# Editing a nanobody against a hemerythrin-like protein

Our target is a hemerythrin-like domain-containing protein from a Nitrospirota bacterium: MRTIEWDDKFILKIEKLDDQHKEMFDLLRRLGETMGEKEGQSAIYDDLIDLAQTHFESEEEMMEQFGYSDYQLHTDEHNFLLEVASNFKEKLELKGQPMREGDMAFLLDWLEIHILGADKKLGEFLTGRGVK

Our starting nanobody, numbered sequentially like the target: QVQLVESGGGLVQAGGSLRLSCVVSGSISGKYIVGWYRQAPGKQRELVAAIISSGITHYVDSVKGRFTISKDNAKKTVYLQMNSLKPEDTADYFCNLEALNRGYLNVWGQGTQVTVSS

Every structure and binding outcome here is computed, and nothing has been measured.

## The CDR3 loop

We begin with L100→R. Built into the starting nanobody, our first baseline, this edit is predicted to loosen binding. The leucine rests against target I113 and L116. Arginine stays on L116 and hydrogen-bonds to its backbone, but leaves I113. Elsewhere, binder Y104 picks up target K121, while binder I56 loses target G102. The new hydrogen bond apparently does not repay the lost hydrophobic packing, and we keep leucine.

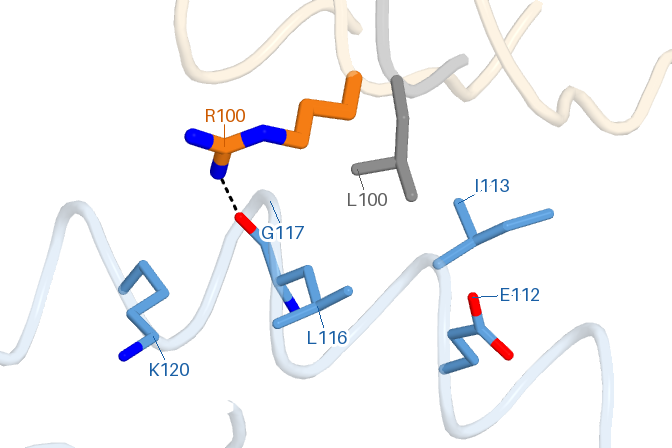
L100→R near target E112, I113 and L116, with the old side chain in gray, the new one in orange and the target's residues in blue. Throughout, dashed lines are the polar contacts of just the one model drawn; the text follows the consensus of the predictions, so the two can differ.

Next comes R102→D. Predicted verdict: a large loss. This CDR3 arginine has no lasting contact with the target, yet the aspartate candidate cannot be placed on the target with confidence. The contacts don't explain why. Swapping a positive charge for a negative one might be costly near a site so rich in acidic residues, but that is a guess.

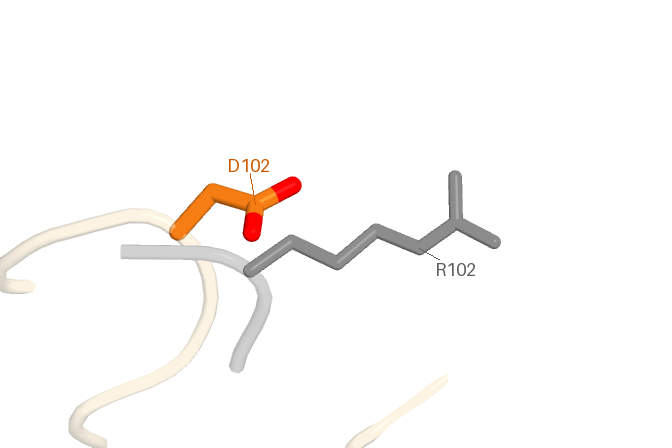
R102→D laid onto the baseline's pose, with no target residue close enough to draw.

L100→W is worth a look, because it is expected to impair binding severely. Where leucine fits against target I113 and L116, tryptophan leaves us without a reliable bound structure. Both side chains are hydrophobic, so the likely trouble is the size and rigidity of the indole ring.

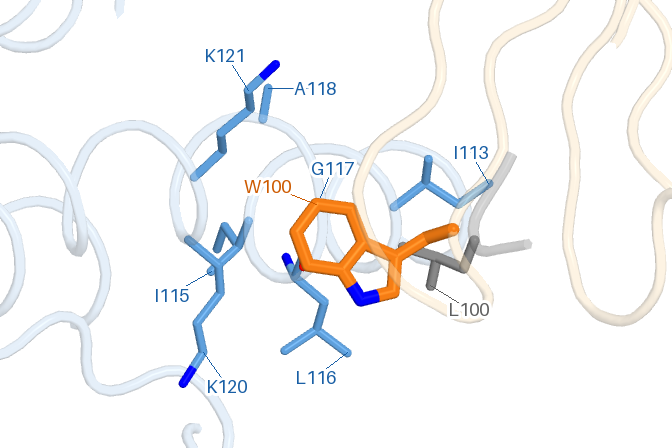
L100→W laid onto the baseline's pose, near target I113, L116, G117 and K120.

N101→S makes predicted binding stronger. Neither asparagine nor serine holds a steady contact from this CDR3 position, so any effect seems indirect. Next door, binder L100 now reaches target E112, while framework W108 comes away from target D76. Perhaps the smaller side chain lets the loop settle differently. We carry S101 forward in a new baseline.

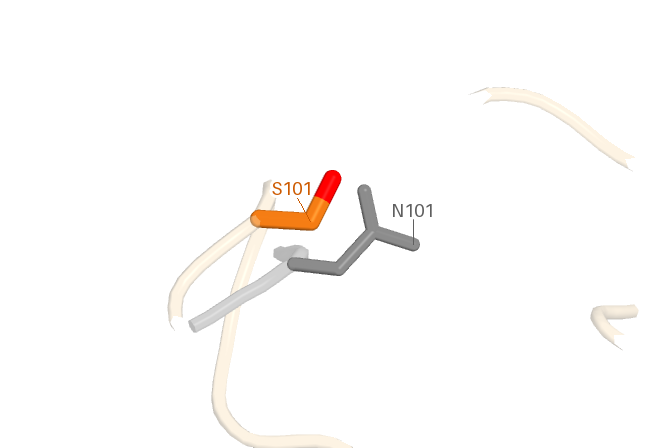
N101→S, with no target residue close enough to draw.

## Where the loops meet the target's helices

Engineered into that baseline, N106→L sharply loosens modelled binding. This CDR3 asparagine hydrogen-bonds to target E77. Leucine has no donor on its side chain, and leans on target L73 instead. That looks like a poor trade, probably because a carboxylate at an interface needs polar partners to replace the water it gives up.

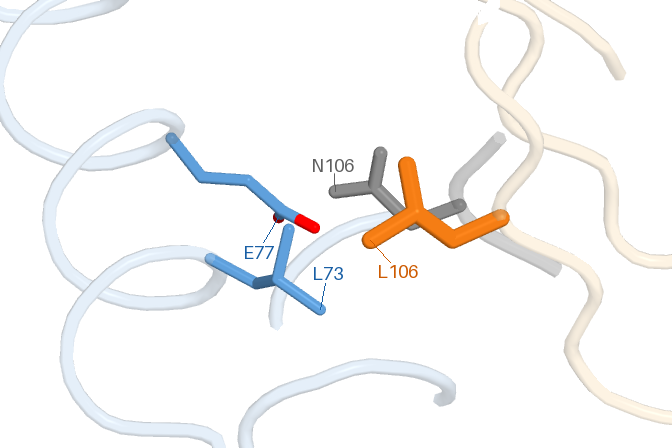
N106→L beside target L73 and E77.

Over in CDR1, we have I33→V. Computed verdict: a large loss. Isoleucine touches target W110 and I113, whereas valine, one carbon smaller, reaches only W110. Binder L100 also loses target E112. In the framework, Y37 gains target F80, and K64 comes close to the similarly charged target R100. The lesson seems to be that even a conservative edit can leave a hydrophobic patch underfilled.

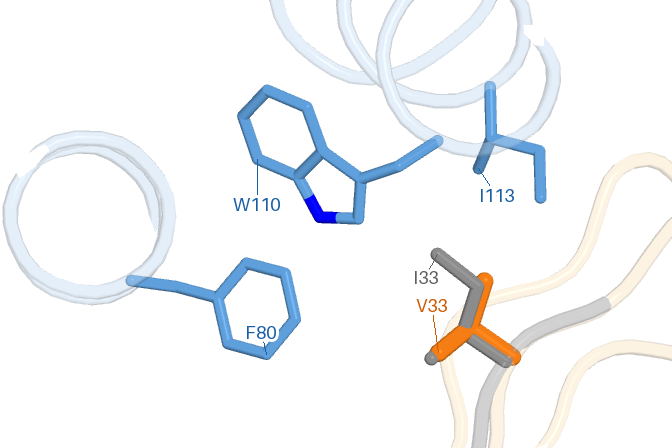
I33→V facing target F80, W110 and I113.

Back in CDR3, L100→V deserves a look, because it impairs predicted binding. Valine holds on to target I113 and L116, but misses E112, which leucine touches in this baseline. Being shorter and branched close to the backbone, it probably covers less of the helix surface.

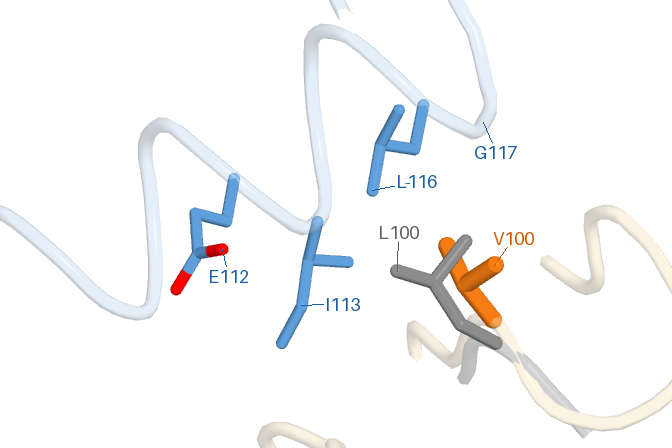
L100→V beside target E112, I113 and L116.

E98→D makes computed binding much weaker. This CDR3 glutamate lies against target E77, an awkward meeting of negative charges that at least provides some packing. The shorter aspartate loses the packing and remains close enough to repel. It seems to keep the cost without the benefit, and a new contact between binder Y104 and target K121 does not rescue it.

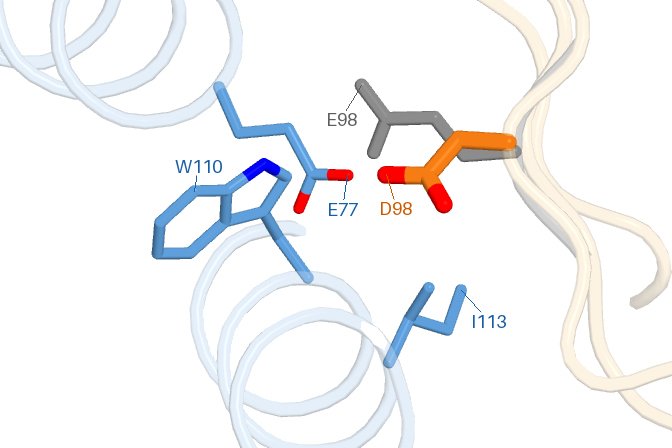
E98→D near target E77, W110 and I113.

Introduced into the baseline's CDR2, I52→R is predicted to loosen binding greatly. Isoleucine sits against target F106 and D109. You might expect arginine to form a salt bridge with D109, but no dependable binding arrangement emerges. A long, charged side chain may simply not fit beside the phenylalanine ring.

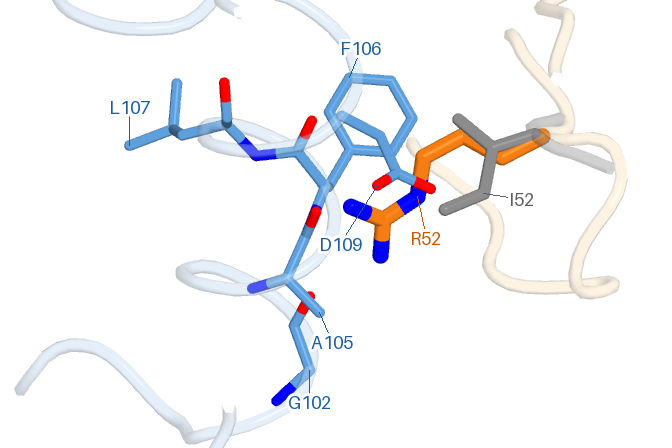
I52→R laid onto the baseline's pose, near target A105, F106 and D109.

Now take Y104→W, in CDR3. Predicted verdict: a loss. Tyrosine lies over target G117 and A118 and hydrogen-bonds to E77. Tryptophan keeps that packing and extends it to target K121, while binder E98 gains target I113. But the hydrogen bond is gone, which suggests that the tyrosine hydroxyl is worth more here than a larger ring.

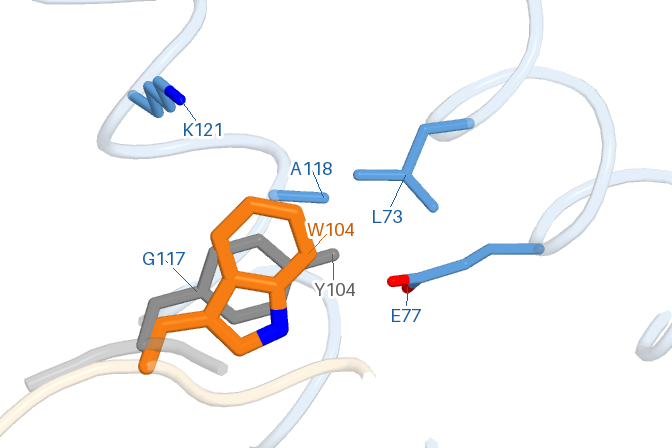
Y104→W among target E77, G117, A118 and K121.

L100→M merits a look, because it badly impairs modelled binding. Like valine, methionine retains target I113 and L116 and gives up E112, so the contacts alone don't tell us why this loss is larger. Its flexible chain may cost more to hold in place. Taken with the arginine, tryptophan and valine candidates, it points to a preference for leucine's particular shape.

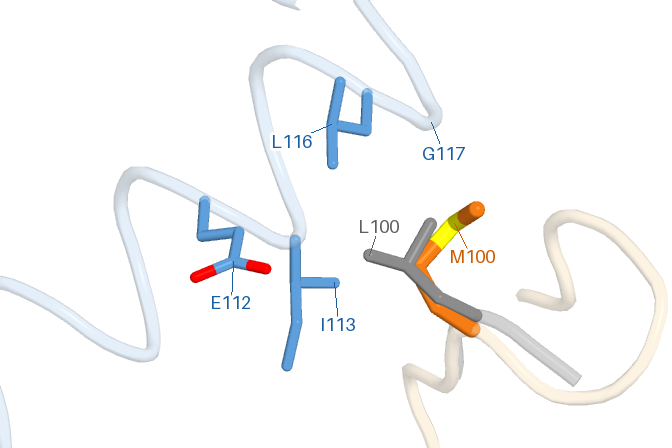
L100→M beside target E112, I113 and L116.

A99→V makes essentially no difference to predicted binding. This CDR3 alanine only grazes target I113, and valine finds no lasting contact, although framework Y37 gains target F80. The side chain here appears to contribute little to the interface, and the baseline keeps alanine.

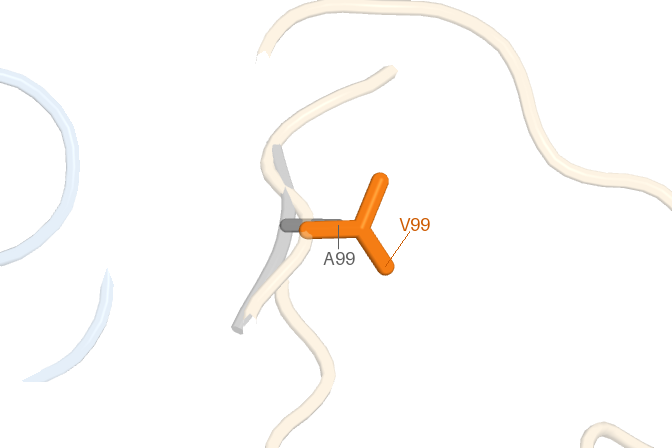
A99→V, with no target residue near enough to show.

Engineered into the baseline, E98→L tightens predicted binding. Leucine still lies against target E77, as glutamate does, but without the opposing negative charge, and it also reaches target I113. Other contacts appear too: framework R45 forms a salt bridge with target D76, binder W108 returns to D76, and binder N106 hydrogen-bonds to the backbone of target L73. Set beside the aspartate result, this suggests that the position needs enough bulk to pack and no negative charge. L98 joins S101 in the baseline.

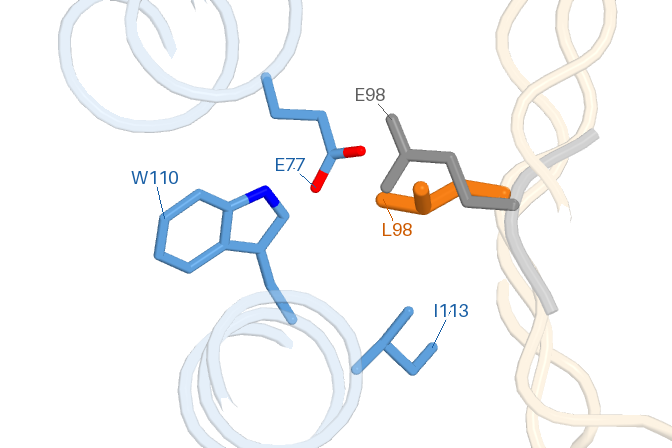
E98→L near target E77, W110 and I113.

## CDR1 and CDR2

Our next candidate is I33→N. Modelled verdict: a large loss. In this baseline, the isoleucine nestles among target F80, W110 and I113. With asparagine, the complex no longer takes a trustworthy shape. A polar amide is presumably a poor match for those hydrophobic neighbours. Recalling valine, we can infer that both reach and nonpolar character matter here.

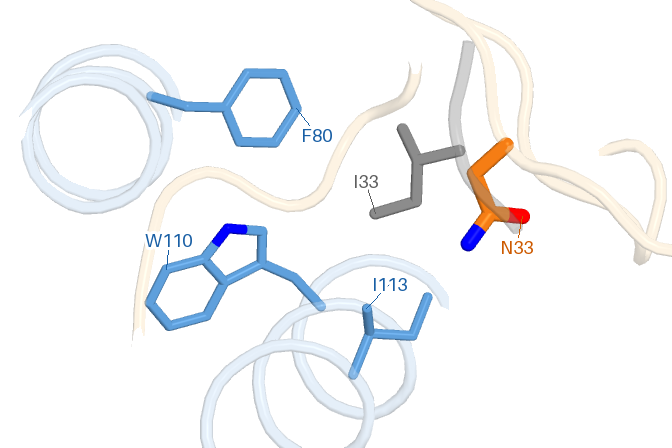
I33→N laid onto the baseline's pose, facing target F80, W110 and I113.

I52→T is worth a look, because it hardly moves expected binding. Threonine keeps isoleucine's contact with target F106 and lets go of D109, which binder K31 now presses against. So this CDR2 position seems to tolerate some polarity in a compact side chain, though not the length and charge of arginine. With no clear gain, isoleucine stays.

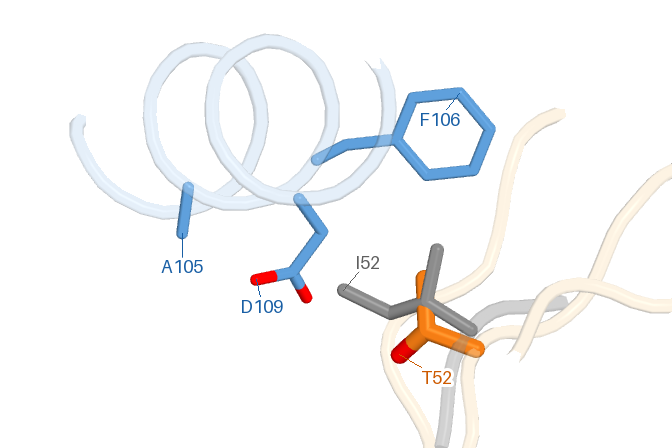
I52→T beside target A105, F106 and D109.

Y32→W leaves computed binding about the same. Either ring merely brushes target I113 from this CDR1 position, and the neighbouring binder K31 gains packing against target D109. The extra aromatic surface apparently has little to engage, and we stay with tyrosine.

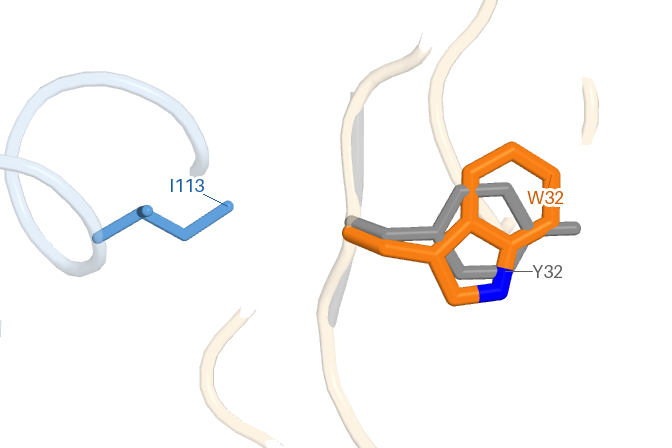
Y32→W near target I113.

## CDR3 around target E77

Built into the baseline, N106→K is predicted to loosen binding drastically. Asparagine hydrogen-bonds to target E77 and the backbone of L73. Lysine keeps the backbone bond and makes a salt bridge with E77, which sounds attractive. But binder R45 and W108 both lose their hold on target D76. The longer side chain may disturb this edge of the interface. Together with the leucine candidate, that argues for a short, polar residue.

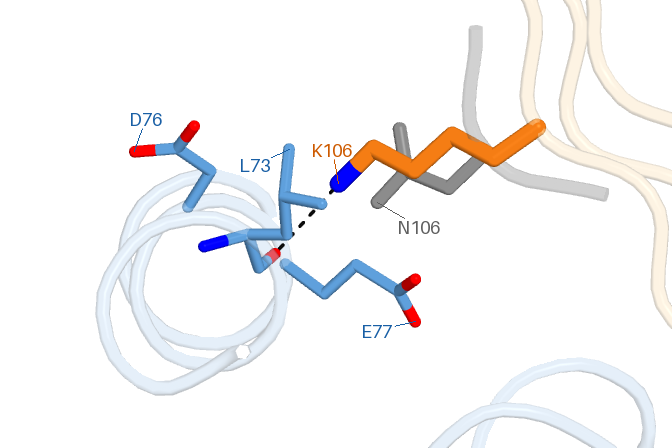
N106→K near target L73, D76 and E77.

Now consider Y104→I. Computed verdict: a loss. Tyrosine hydrogen-bonds to target E77 and lies against E77, G117 and A118. Isoleucine sustains none of these contacts. The salt bridge from binder R45 to target D76 also goes, although binder K31 gains packing on target D109. Isoleucine and tryptophan both lack the bond to E77, which supports a role for the hydroxyl at the tip of tyrosine's ring.

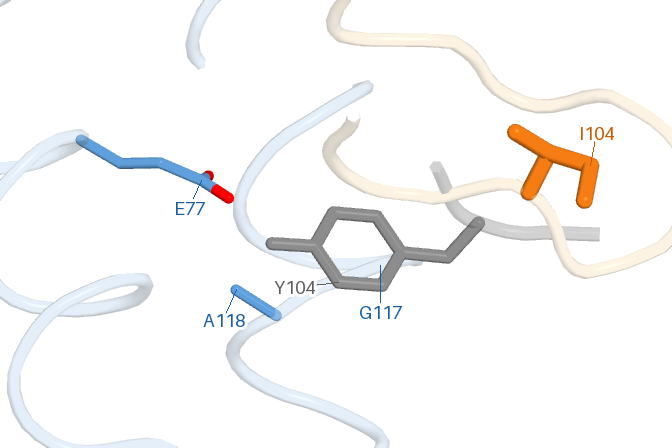
Y104→I near target E77, G117 and A118.

## The whole interface

The best design overall carries N101→S/E98→L, and its sequence is: QVQLVESGGGLVQAGGSLRLSCVVSGSISGKYIVGWYRQAPGKQRELVAAIISSGITHYVDSVKGRFTISKDNAKKTVYLQMNSLKPEDTADYFCNLLALSRGYLNVWGQGTQVTVSS

It is predicted to bind far better than the starting nanobody, and its interface is modelled with confidence.

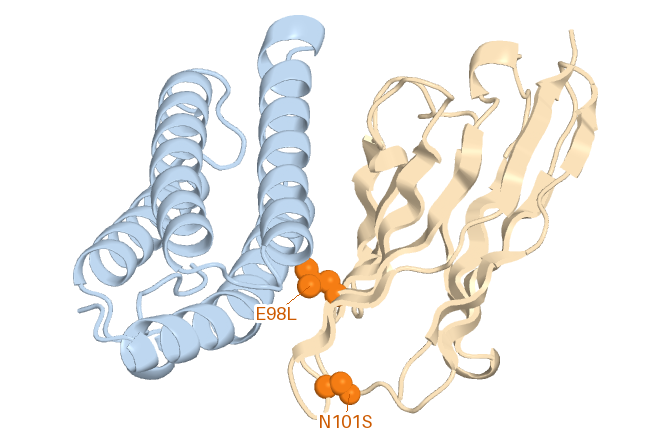
The final complex, with the target in pale blue, the binder in pale orange and the N101→S/E98→L side chains as orange spheres.

So what does this target want from a binder? First, the predictions favor closely fitted aliphatic side chains around target I113. Binder I33 spans target F80, W110 and I113, while binder L100 covers target E112, I113 and L116. Every replacement tried at these positions, whether smaller, bulkier, more flexible or more polar, lowers predicted binding.

Second, around target E77, the predictions favor uncharged partners: leucine at binder position 98 for packing, with tyrosine at 104 and asparagine at 106 for hydrogen bonds. They argue against an acid at 98, against giving up those hydrogen bonds, and against lysine at 106, despite its complementary charge.

Third, facing target F106, they favor a compact, branched residue at binder position 52, where isoleucine or threonine serves and arginine does not. Binder positions 32 and 99 tolerate the edits tried. Even without steady target contacts, though, the middle of CDR3 matters to predicted binding, with serine preferred over asparagine at 101 and arginine strongly preferred over aspartate at 102.

The rest of the modelled interface includes salt bridges from binder K31 to target D109 and E112, from binder R45 to target D76, and from binder D61 to target K95. Binder L47 and A50 cover target F80, binder I56 and H58 meet target F106, and binder H58 and W108 hydrogen-bond to target N87 and D76, respectively. No candidate edits these positions, so their individual worth is untested. Where we do have comparisons, the predictions favor preserving the hydrophobic fit, keeping the hydrogen bonds to target E77, and removing the negative charge that faces it.